The target is a nuclear transport factor 2 family protein from Pseudomonadota.

Target sequence: MDNGNAAIDVRVRDLKIWYADLTPESLTAIDQFYTDDAFFKDPFNEVKGRTSIHTIFAHMFRTTENPRFEFIETITQHDQAFLSWCFRFALNGKQYEVMGASHLKFDESGRICMHRDYWDPAEELWQKIPVLGALIRWLRNKFVAH

Starting minibinder sequence: SEEREEEKRKFIEALKELLEEAIEKGISKDEGMEKLLEMLEKLFDDEEEFEEFREYFEENVKDFSKEELVLMLKSIISALEN

Backbone model:
């Protein structure tokens, strides 16, 4: 059966399960979900290629404690999906919570060829790390015209 | 002003070089923080103000991991480019 637009709901369901239970071991299944040349972008990263995306996810496991997604809303249309979520993790024992959304586009094989995450680093991270928020505001004032 | 834009561009480039060192060359968190402080020092007009800032900064980052340094650098770069 062609896994094009008619099967996107099933693909998104399986993707959410994979993401919600993601472990270093289950990361090896990334080729079932992403095309070889998939595009990925978030506030910190912009890469092309499944190998590069694998590296980003692997770094997440090495640099965060207990990273996990909770999916909230899912909207699909044709070959695209929008997923809203809450991403939780810890750094050095401190808990962080990032609210965001993903825009996904699927190719004819039903794998992700484009993945863009939208979330606001200022609201979700900088203001929760006192030194960082203050430093960023000071730097912006230093350079922006006054 | 064009002078401030050039100064900002140079600062962002230096931050990107430091980020690359932190990720790829295995510098320690302490080495990375010291290099960041050296870059920030150049932006202060008054040496005493910098020393007060440095003491505040070091106290607040003393328990940071290298991963938190990387997060800080990425965040500063993103904020200055946007």
């Amino acid at each position: 059966m062609d896994n094009g637009n008619a099967a996107i709901d099933v693909r998104v369901r399986d993707l959410k399960i994979w993401y919600a239970d993601l472990t270093p071991e289950s990361l090896t299944a990334i080729d079932q979900f992403y095309t070889d040349d998939a595009f990925f972008k978030d506030p910190f990263n912009e890469v092309k290629g499944r190998t590069s995306i694998h590296t980003i996810f692997a770094h997440m496991f090495r640099t965060t404690e207990n990273p996990r997604f909770e999916f909230i809303e899912t909207i699909t249309q044709h070959d695209q999906a929008f997923l809203s979520w809450c991403f939780r993790f810890a750094l050095n024992g401190k808990q962080y919570e990032v609210m965001g959304a993903s825009h996904l586009k699927f190719d004819e094989s039903g794998r992700i060829c484009m993945h863009r995450d939208y979330w606001d680093p200022a609201e979700e991270l900088w203001q929760k790390i006192p030194v960082l928020g203050a430093l960023i505001r000071w730097l912006r004032n230093k350079f922006v015209a006054h | 002003s064009e002078e401030r834009e050039e100064e900002k561009r140079k600062f962002i480039e230096a931050l990107k070089e430091l980020l690359e060192e932190a990720i790829e060359k295995g510098i320690s968190k302490d080495e990375g923080m010291e290099k960041l402080l050296e870059m920030l020092e150049k932006l202060f007009d008054d040496e005493e103000e910098f020393e007060e800032f440095r003491e505040y900064f070091e106290e607040n980052v003393k328990d940071f991991s290298k991963e938190e340094l990387v997060l800080m650098l990425k965040s500063i770069i993103s904020a200055l480019e946007n």

All structures and all effects of sequence changes described here came from computational prediction, not from measurement.

The first mutant carried S75P, in the binder's fourth helix, where the serine had hydrogen-bonded to target W126 and rested against W126 and L132. It was predicted to impair binding severely. The complex could not be modelled with confidence, perhaps because proline, which has no backbone NH to donate, disrupted a helix lying directly on the target.

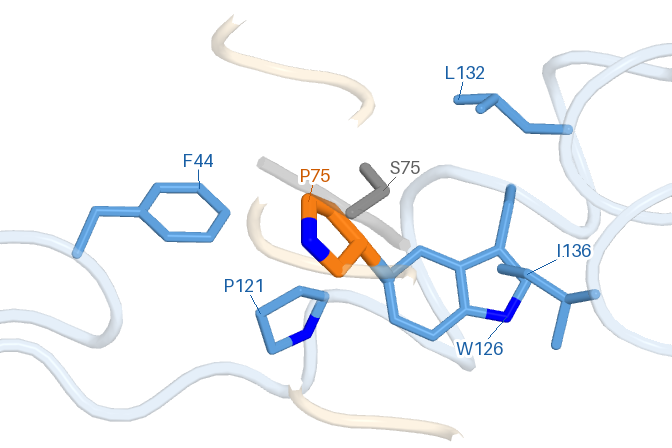
S75P near target W126 and L132, with the old side chain in gray, the new one in orange and target residues in blue. These views use one predicted model apiece and draw its polar contacts as dashes; a bond that most other predictions lack is treated as absent in the text.

Further along that helix, L80R replaced a leucine that sat against target L139 and F143. This edit was predicted to impair binding. The arginine kept both contacts and hydrogen-bonded to the L139 backbone, but binder A79 lost its backbone hydrogen bond to target R140. Placing a positive charge close to R140, on an otherwise greasy patch, was the likely cost.

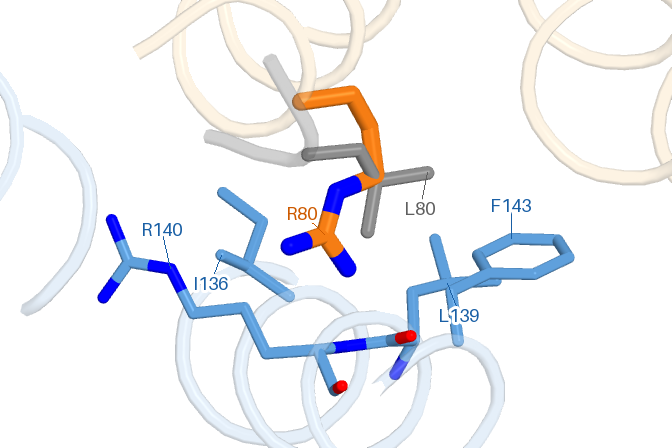
L80R beside target L139, R140 and F143.

L80F exchanged the same leucine for an aromatic residue, and predicted binding stayed about the same. The phenylalanine touched target L139, R140 and F143. Elsewhere, binder D45 gained a salt bridge to target K142, while binder S75 and A79 lost their hydrogen bonds. The site seemed to tolerate a larger hydrophobic group without rewarding it, and the leucine was kept.

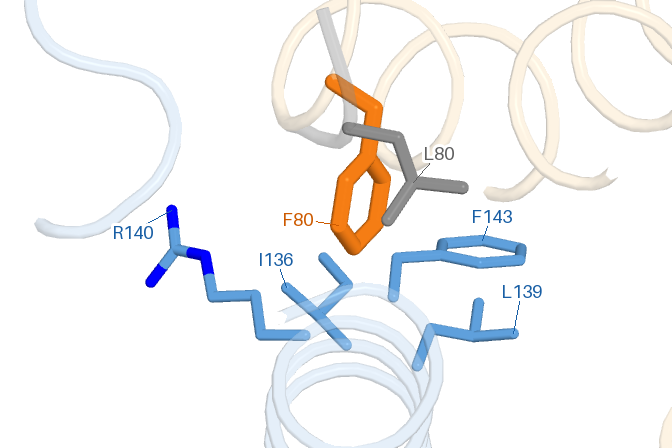
L80F among target I136, L139, R140 and F143.

In the first helix, R4I replaced an arginine that only grazed target K142, F143, A145 and H146. No real change in binding was predicted. The isoleucine settled against F143 and A145, but this peripheral contact apparently added little, so the starting design remained the current lead.

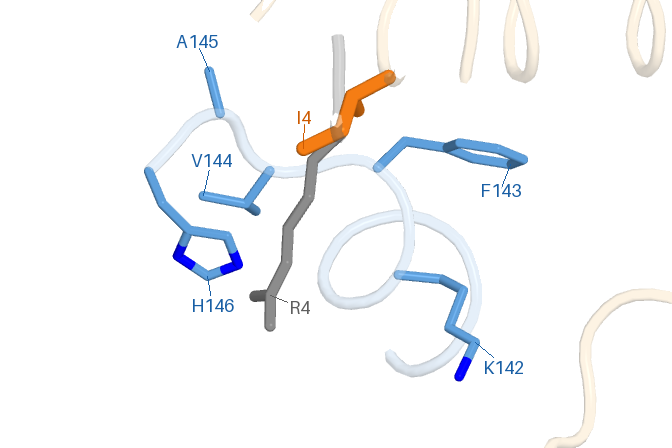
R4I next to target residues K142 to H146.

The next mutant combined F44N and K74V. The binder's F44, in a loop, had leaned on target W138, and its K74, in the fourth helix, on the target's own F44. Together the edits were predicted to impair binding. The valine still reached target F44, but the asparagine hardly met W138, and binder S75 lost its hydrogen bond to target W126. Giving up aromatic packing was a plausible cause, though neither edit was tested alone.

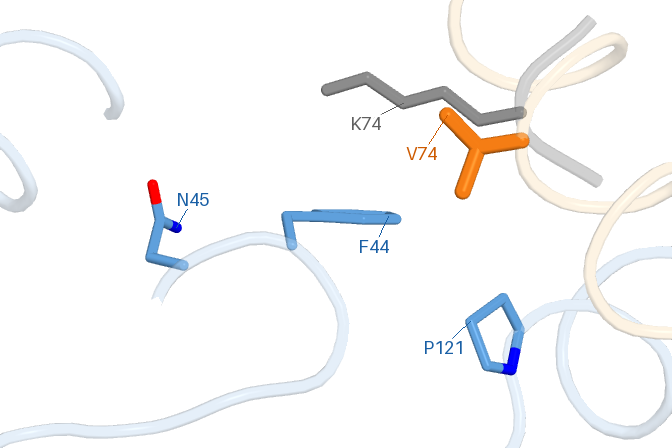
K74V with target F44, N45 and P121.

S78W put a tryptophan in the fourth helix, where a serine had just brushed target P43. The model predicted that this would improve binding. The new ring lay against target P43 and P121, and binder D45 and L71 picked up target K142 and L125, respectively, although binder S75 lost its W126 hydrogen bond and L132 contact. Proline rings make good partners for flat aromatic groups, and the tryptophan probably covered a surface that serine was too small to reach. This mutant became the current lead.

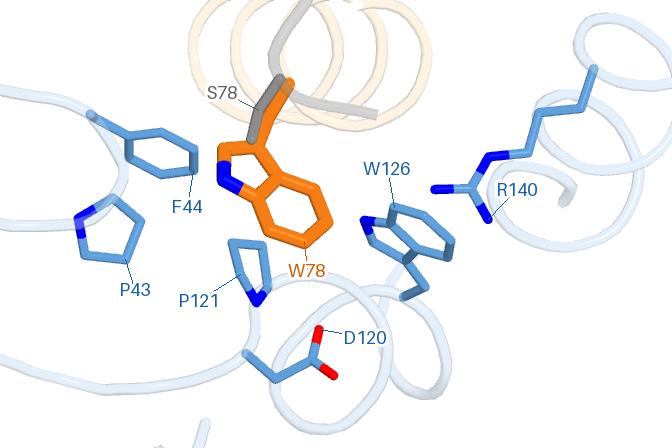
S78W with target P43, F44, P121 and W126.

Near the start of the fourth helix, E67N shortened and neutralized a glutamate that rested on target T63. Binding was predicted to be impaired. The asparagine kept that contact and hydrogen-bonded to the T63 backbone, and binder S75 and W78 also gained hydrogen bonds. However, binder S65 came away from target N92, and binder E68 lost a hydrogen bond to target Y96. Those nearby losses may have outweighed the gains.

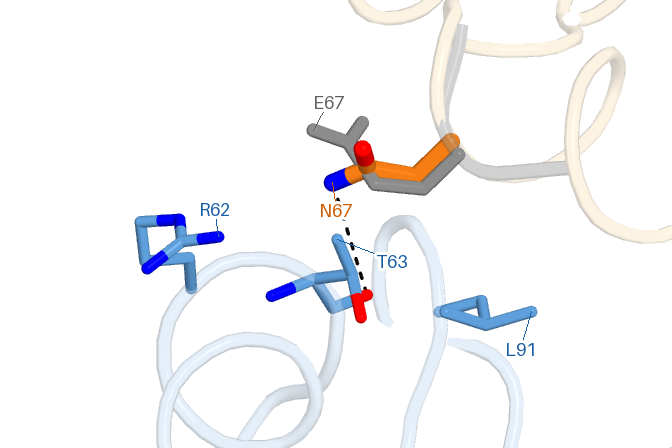
E67N near target R62, T63 and L91.

E68D removed one methylene from the neighboring glutamate, which had touched target L91, formed a salt bridge with K94 and hydrogen-bonded to Y96. The edit was predicted to impair binding sharply. The aspartate made only glancing contact with L91 and Y96, the salt bridge was gone, and binder D63 lost its backbone hydrogen bond to target N92. Since the charge was unchanged, reach seemed to be what was missing.

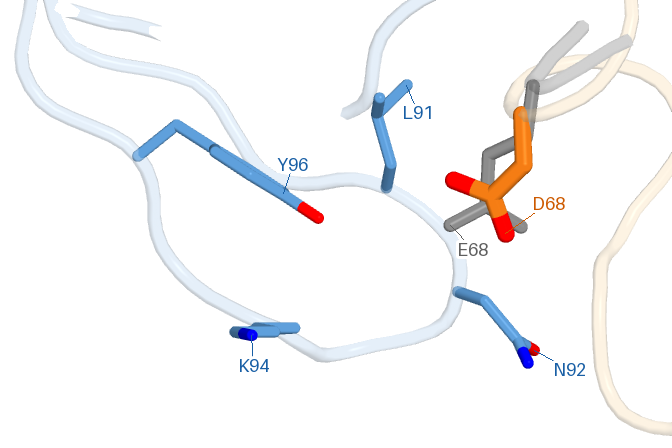
E68D facing target L91, N92, K94 and Y96.

Back in the first helix, E7Q swapped a glutamate lying against target F143 for its neutral amide. It was predicted to improve binding and joined S78W in the current lead. The glutamine only skimmed F143, while binder S75 regained contact with target L132. These small shifts did not clearly explain the gain.

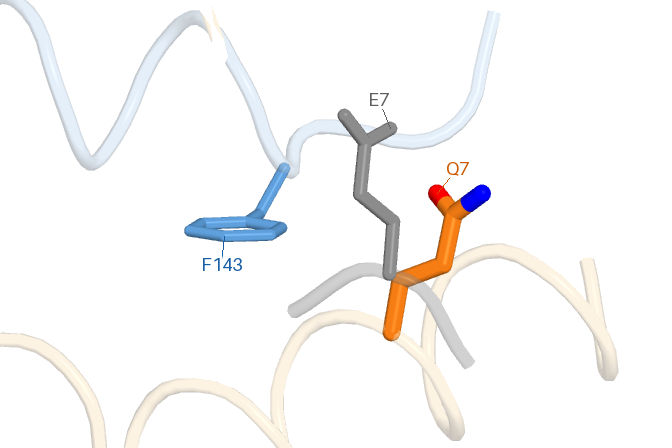
E7Q beside target F143.

L40E and E68R came together. The binder's L40, in the second helix, had nestled against target L135 and L139, and its E68 had engaged target L91, K94 and Y96. The pair was predicted to impair binding drastically, and no reliable arrangement of the complex emerged. Either edit could have been responsible, since one put a charge against two leucines and the other set a positive side chain opposite a lysine.

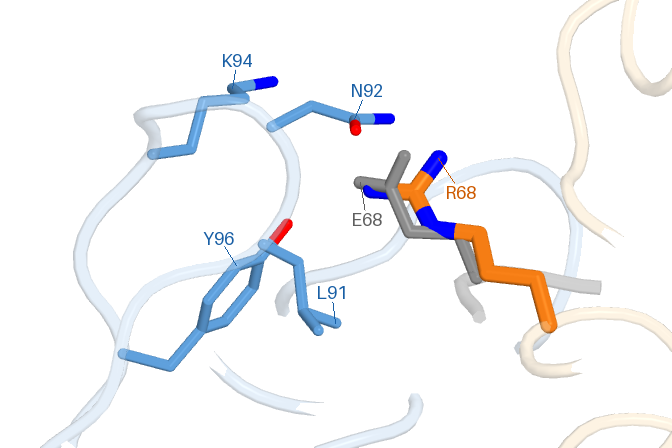
E68R with target L91, N92, K94 and Y96.

Another mutant paired S75N with A79G, one turn apart in the fourth helix. In the current lead, the serine touched target L132, while the alanine touched W126 and I136 and made a backbone hydrogen bond to R140. These edits were predicted to improve binding, and both were carried forward. The asparagine hydrogen-bonded to target W126 and fitted against F44, W126 and L132, whereas the glycine kept only the R140 bond. Binder E68 also gained a hydrogen bond to target N92. The longer polar side chain may have suited the space beside W126, with glycine making room, but the credit could not be divided.

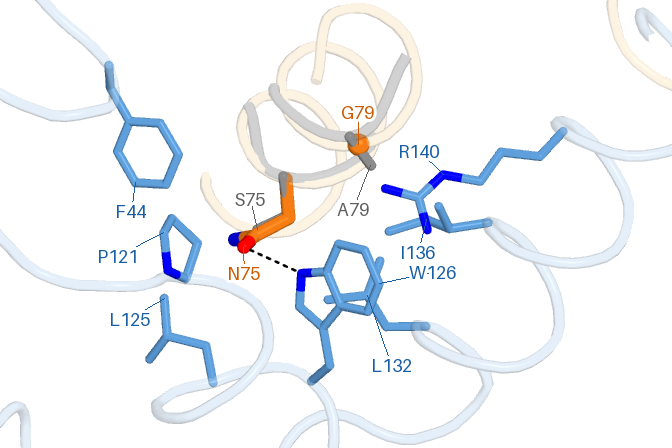
S75N and A79G around target F44, W126, L132, I136 and R140.

W78R replaced the tryptophan, which by then spanned target P43, F44, P121 and W126. A large impairment of binding was predicted, and the binder could not be placed with confidence. A flexible, charged arginine was presumably a poor substitute for a broad ring on this proline and aromatic surface.

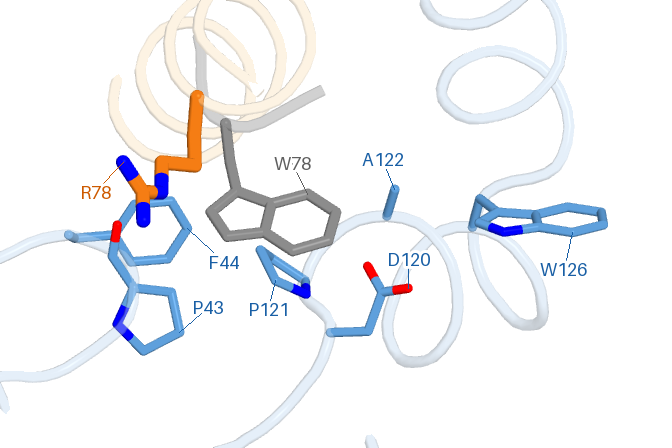
W78R with target P43, F44, P121 and W126.

N75L substituted a hydrophobic residue of similar size for the asparagine, which had touched target F44 and L132 and hydrogen-bonded to W126. This was predicted to impair binding. The leucine actually met more of the target, adding P121 and L125, but its side chain could not form the hydrogen bond. Binder I76 also shifted from target L135 to L132. A well-placed polar partner for W126 seemed to be worth more here than extra packing.

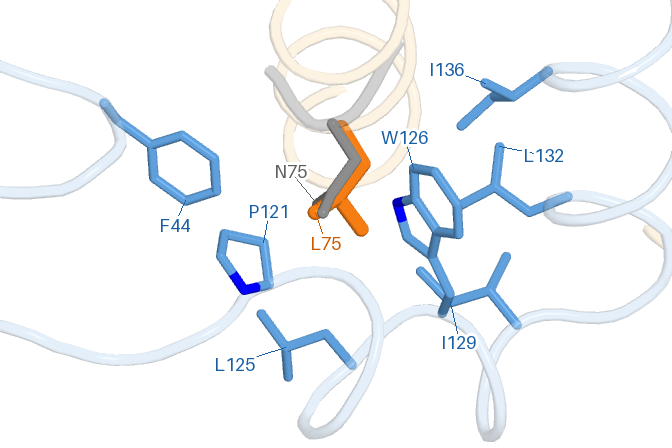
N75L among target F44, P121, L125, W126 and L132.

With E67I, the glutamate resting on target T63 became a branched hydrophobic residue. The prediction was that binding would be heavily impaired, and the model found no dependable placement for the binder. One contact with T63 did not explain so large an effect, though both this mutant and E67N gave up a long, charged side chain that favors helices.

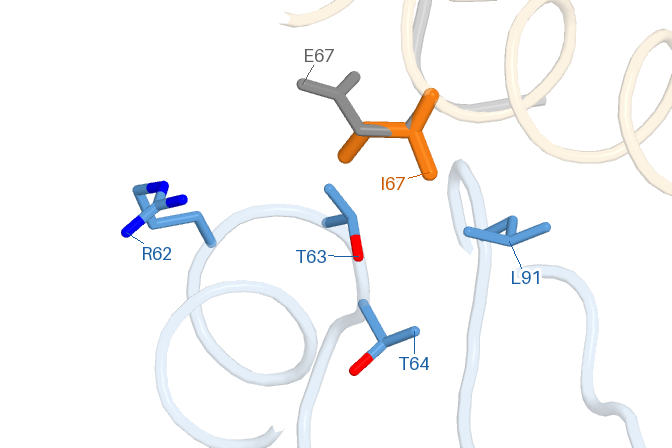
E67I near target R62, T63, T64 and L91.

E67D and N75D introduced two aspartates, in place of the glutamate on target T63 and the asparagine that touched target F44, W126 and L132. The combination was predicted to impair binding greatly. Binder D67 still met T63, but D75 touched only target L125 and L132 and made no bond to W126. Binder F64 also lost target I129 and P130, and binder E68 lost its bond to target N92. A charge in the hydrophobic surroundings of position 75 was probably costly, although shortening residue 67 may have contributed too.

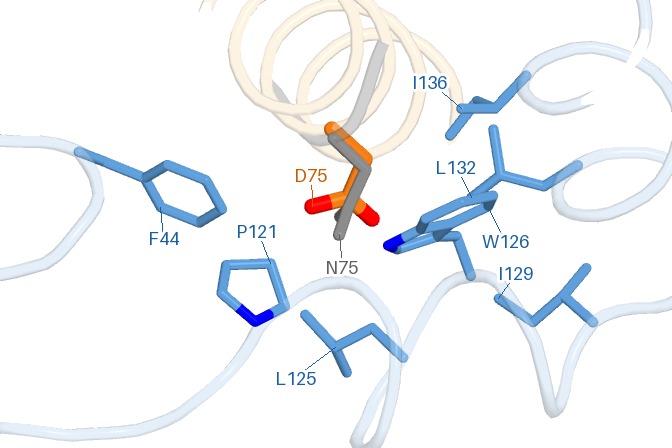
N75D among target F44, L125, W126 and L132.

D63E was tried alongside E68R. The binder's D63, in a loop, had made a backbone hydrogen bond to target N92, and its E68 had contacted target L91, N92, K94 and Y96. Here the edits were predicted to impair binding profoundly, leaving the binder's position uncertain. E68R was never tested alone, but reversing the charge opposite K94 was a reasonable suspect in both mutants that carried it.

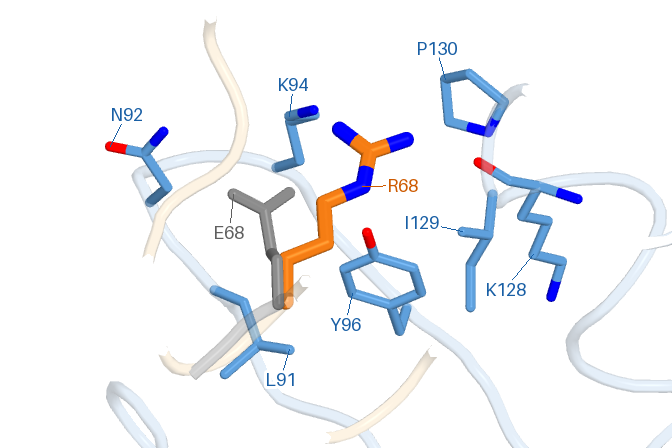
E68R near target L91, N92, K94 and Y96, with the mutant laid onto the earlier design's pose.

The best design overall carried E7Q, S75N, S78W and A79G. It was predicted to bind far better than the starting design, and its interface was modelled with confidence.

Final sequence: SEEREEQKRKFIEALKELLEEAIEKGISKDEGMEKLLEMLEKLFDDEEEFEEFREYFEENVKDFSKEELVLMLKNIIWGLEN

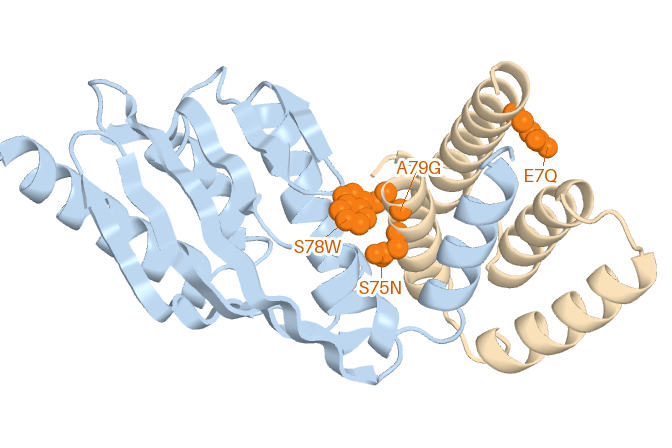
The final complex, with the target in pale blue, the binder in pale orange and the side chains that differ from the start as orange spheres.

The predictions favored a binder that covered this target's hydrophobic helical surface and added a few precisely placed polar groups. Binder F11, L40, L43, F44, F53, Y56 and F57 lay along the target stretch from V131 to F143, though most were never varied. The clearest preferences were in the fourth helix. Position 78 favored a large aromatic ring over target P43, F44, P121 and W126. Position 75 favored a neutral asparagine that could hydrogen-bond to target W126, adopted together with glycine at 79. Position 68 favored glutamate, long enough to reach target K94 and Y96, and glutamate also did best at 67, for less obvious reasons. Position 80 accepted leucine or phenylalanine against target L139 and F143. In the first helix, glutamine was preferred to glutamate at 7, while arginine and isoleucine did about equally well at 4.

The predictions argued against proline or leucine at binder position 75, arginine at 78 or 80, and shorter side chains at 67 or 68. With less certainty, because the edits came in pairs, they also discouraged negative charge at 40 or 75, positive charge at 68 and loss of the aromatic ring at binder position 44.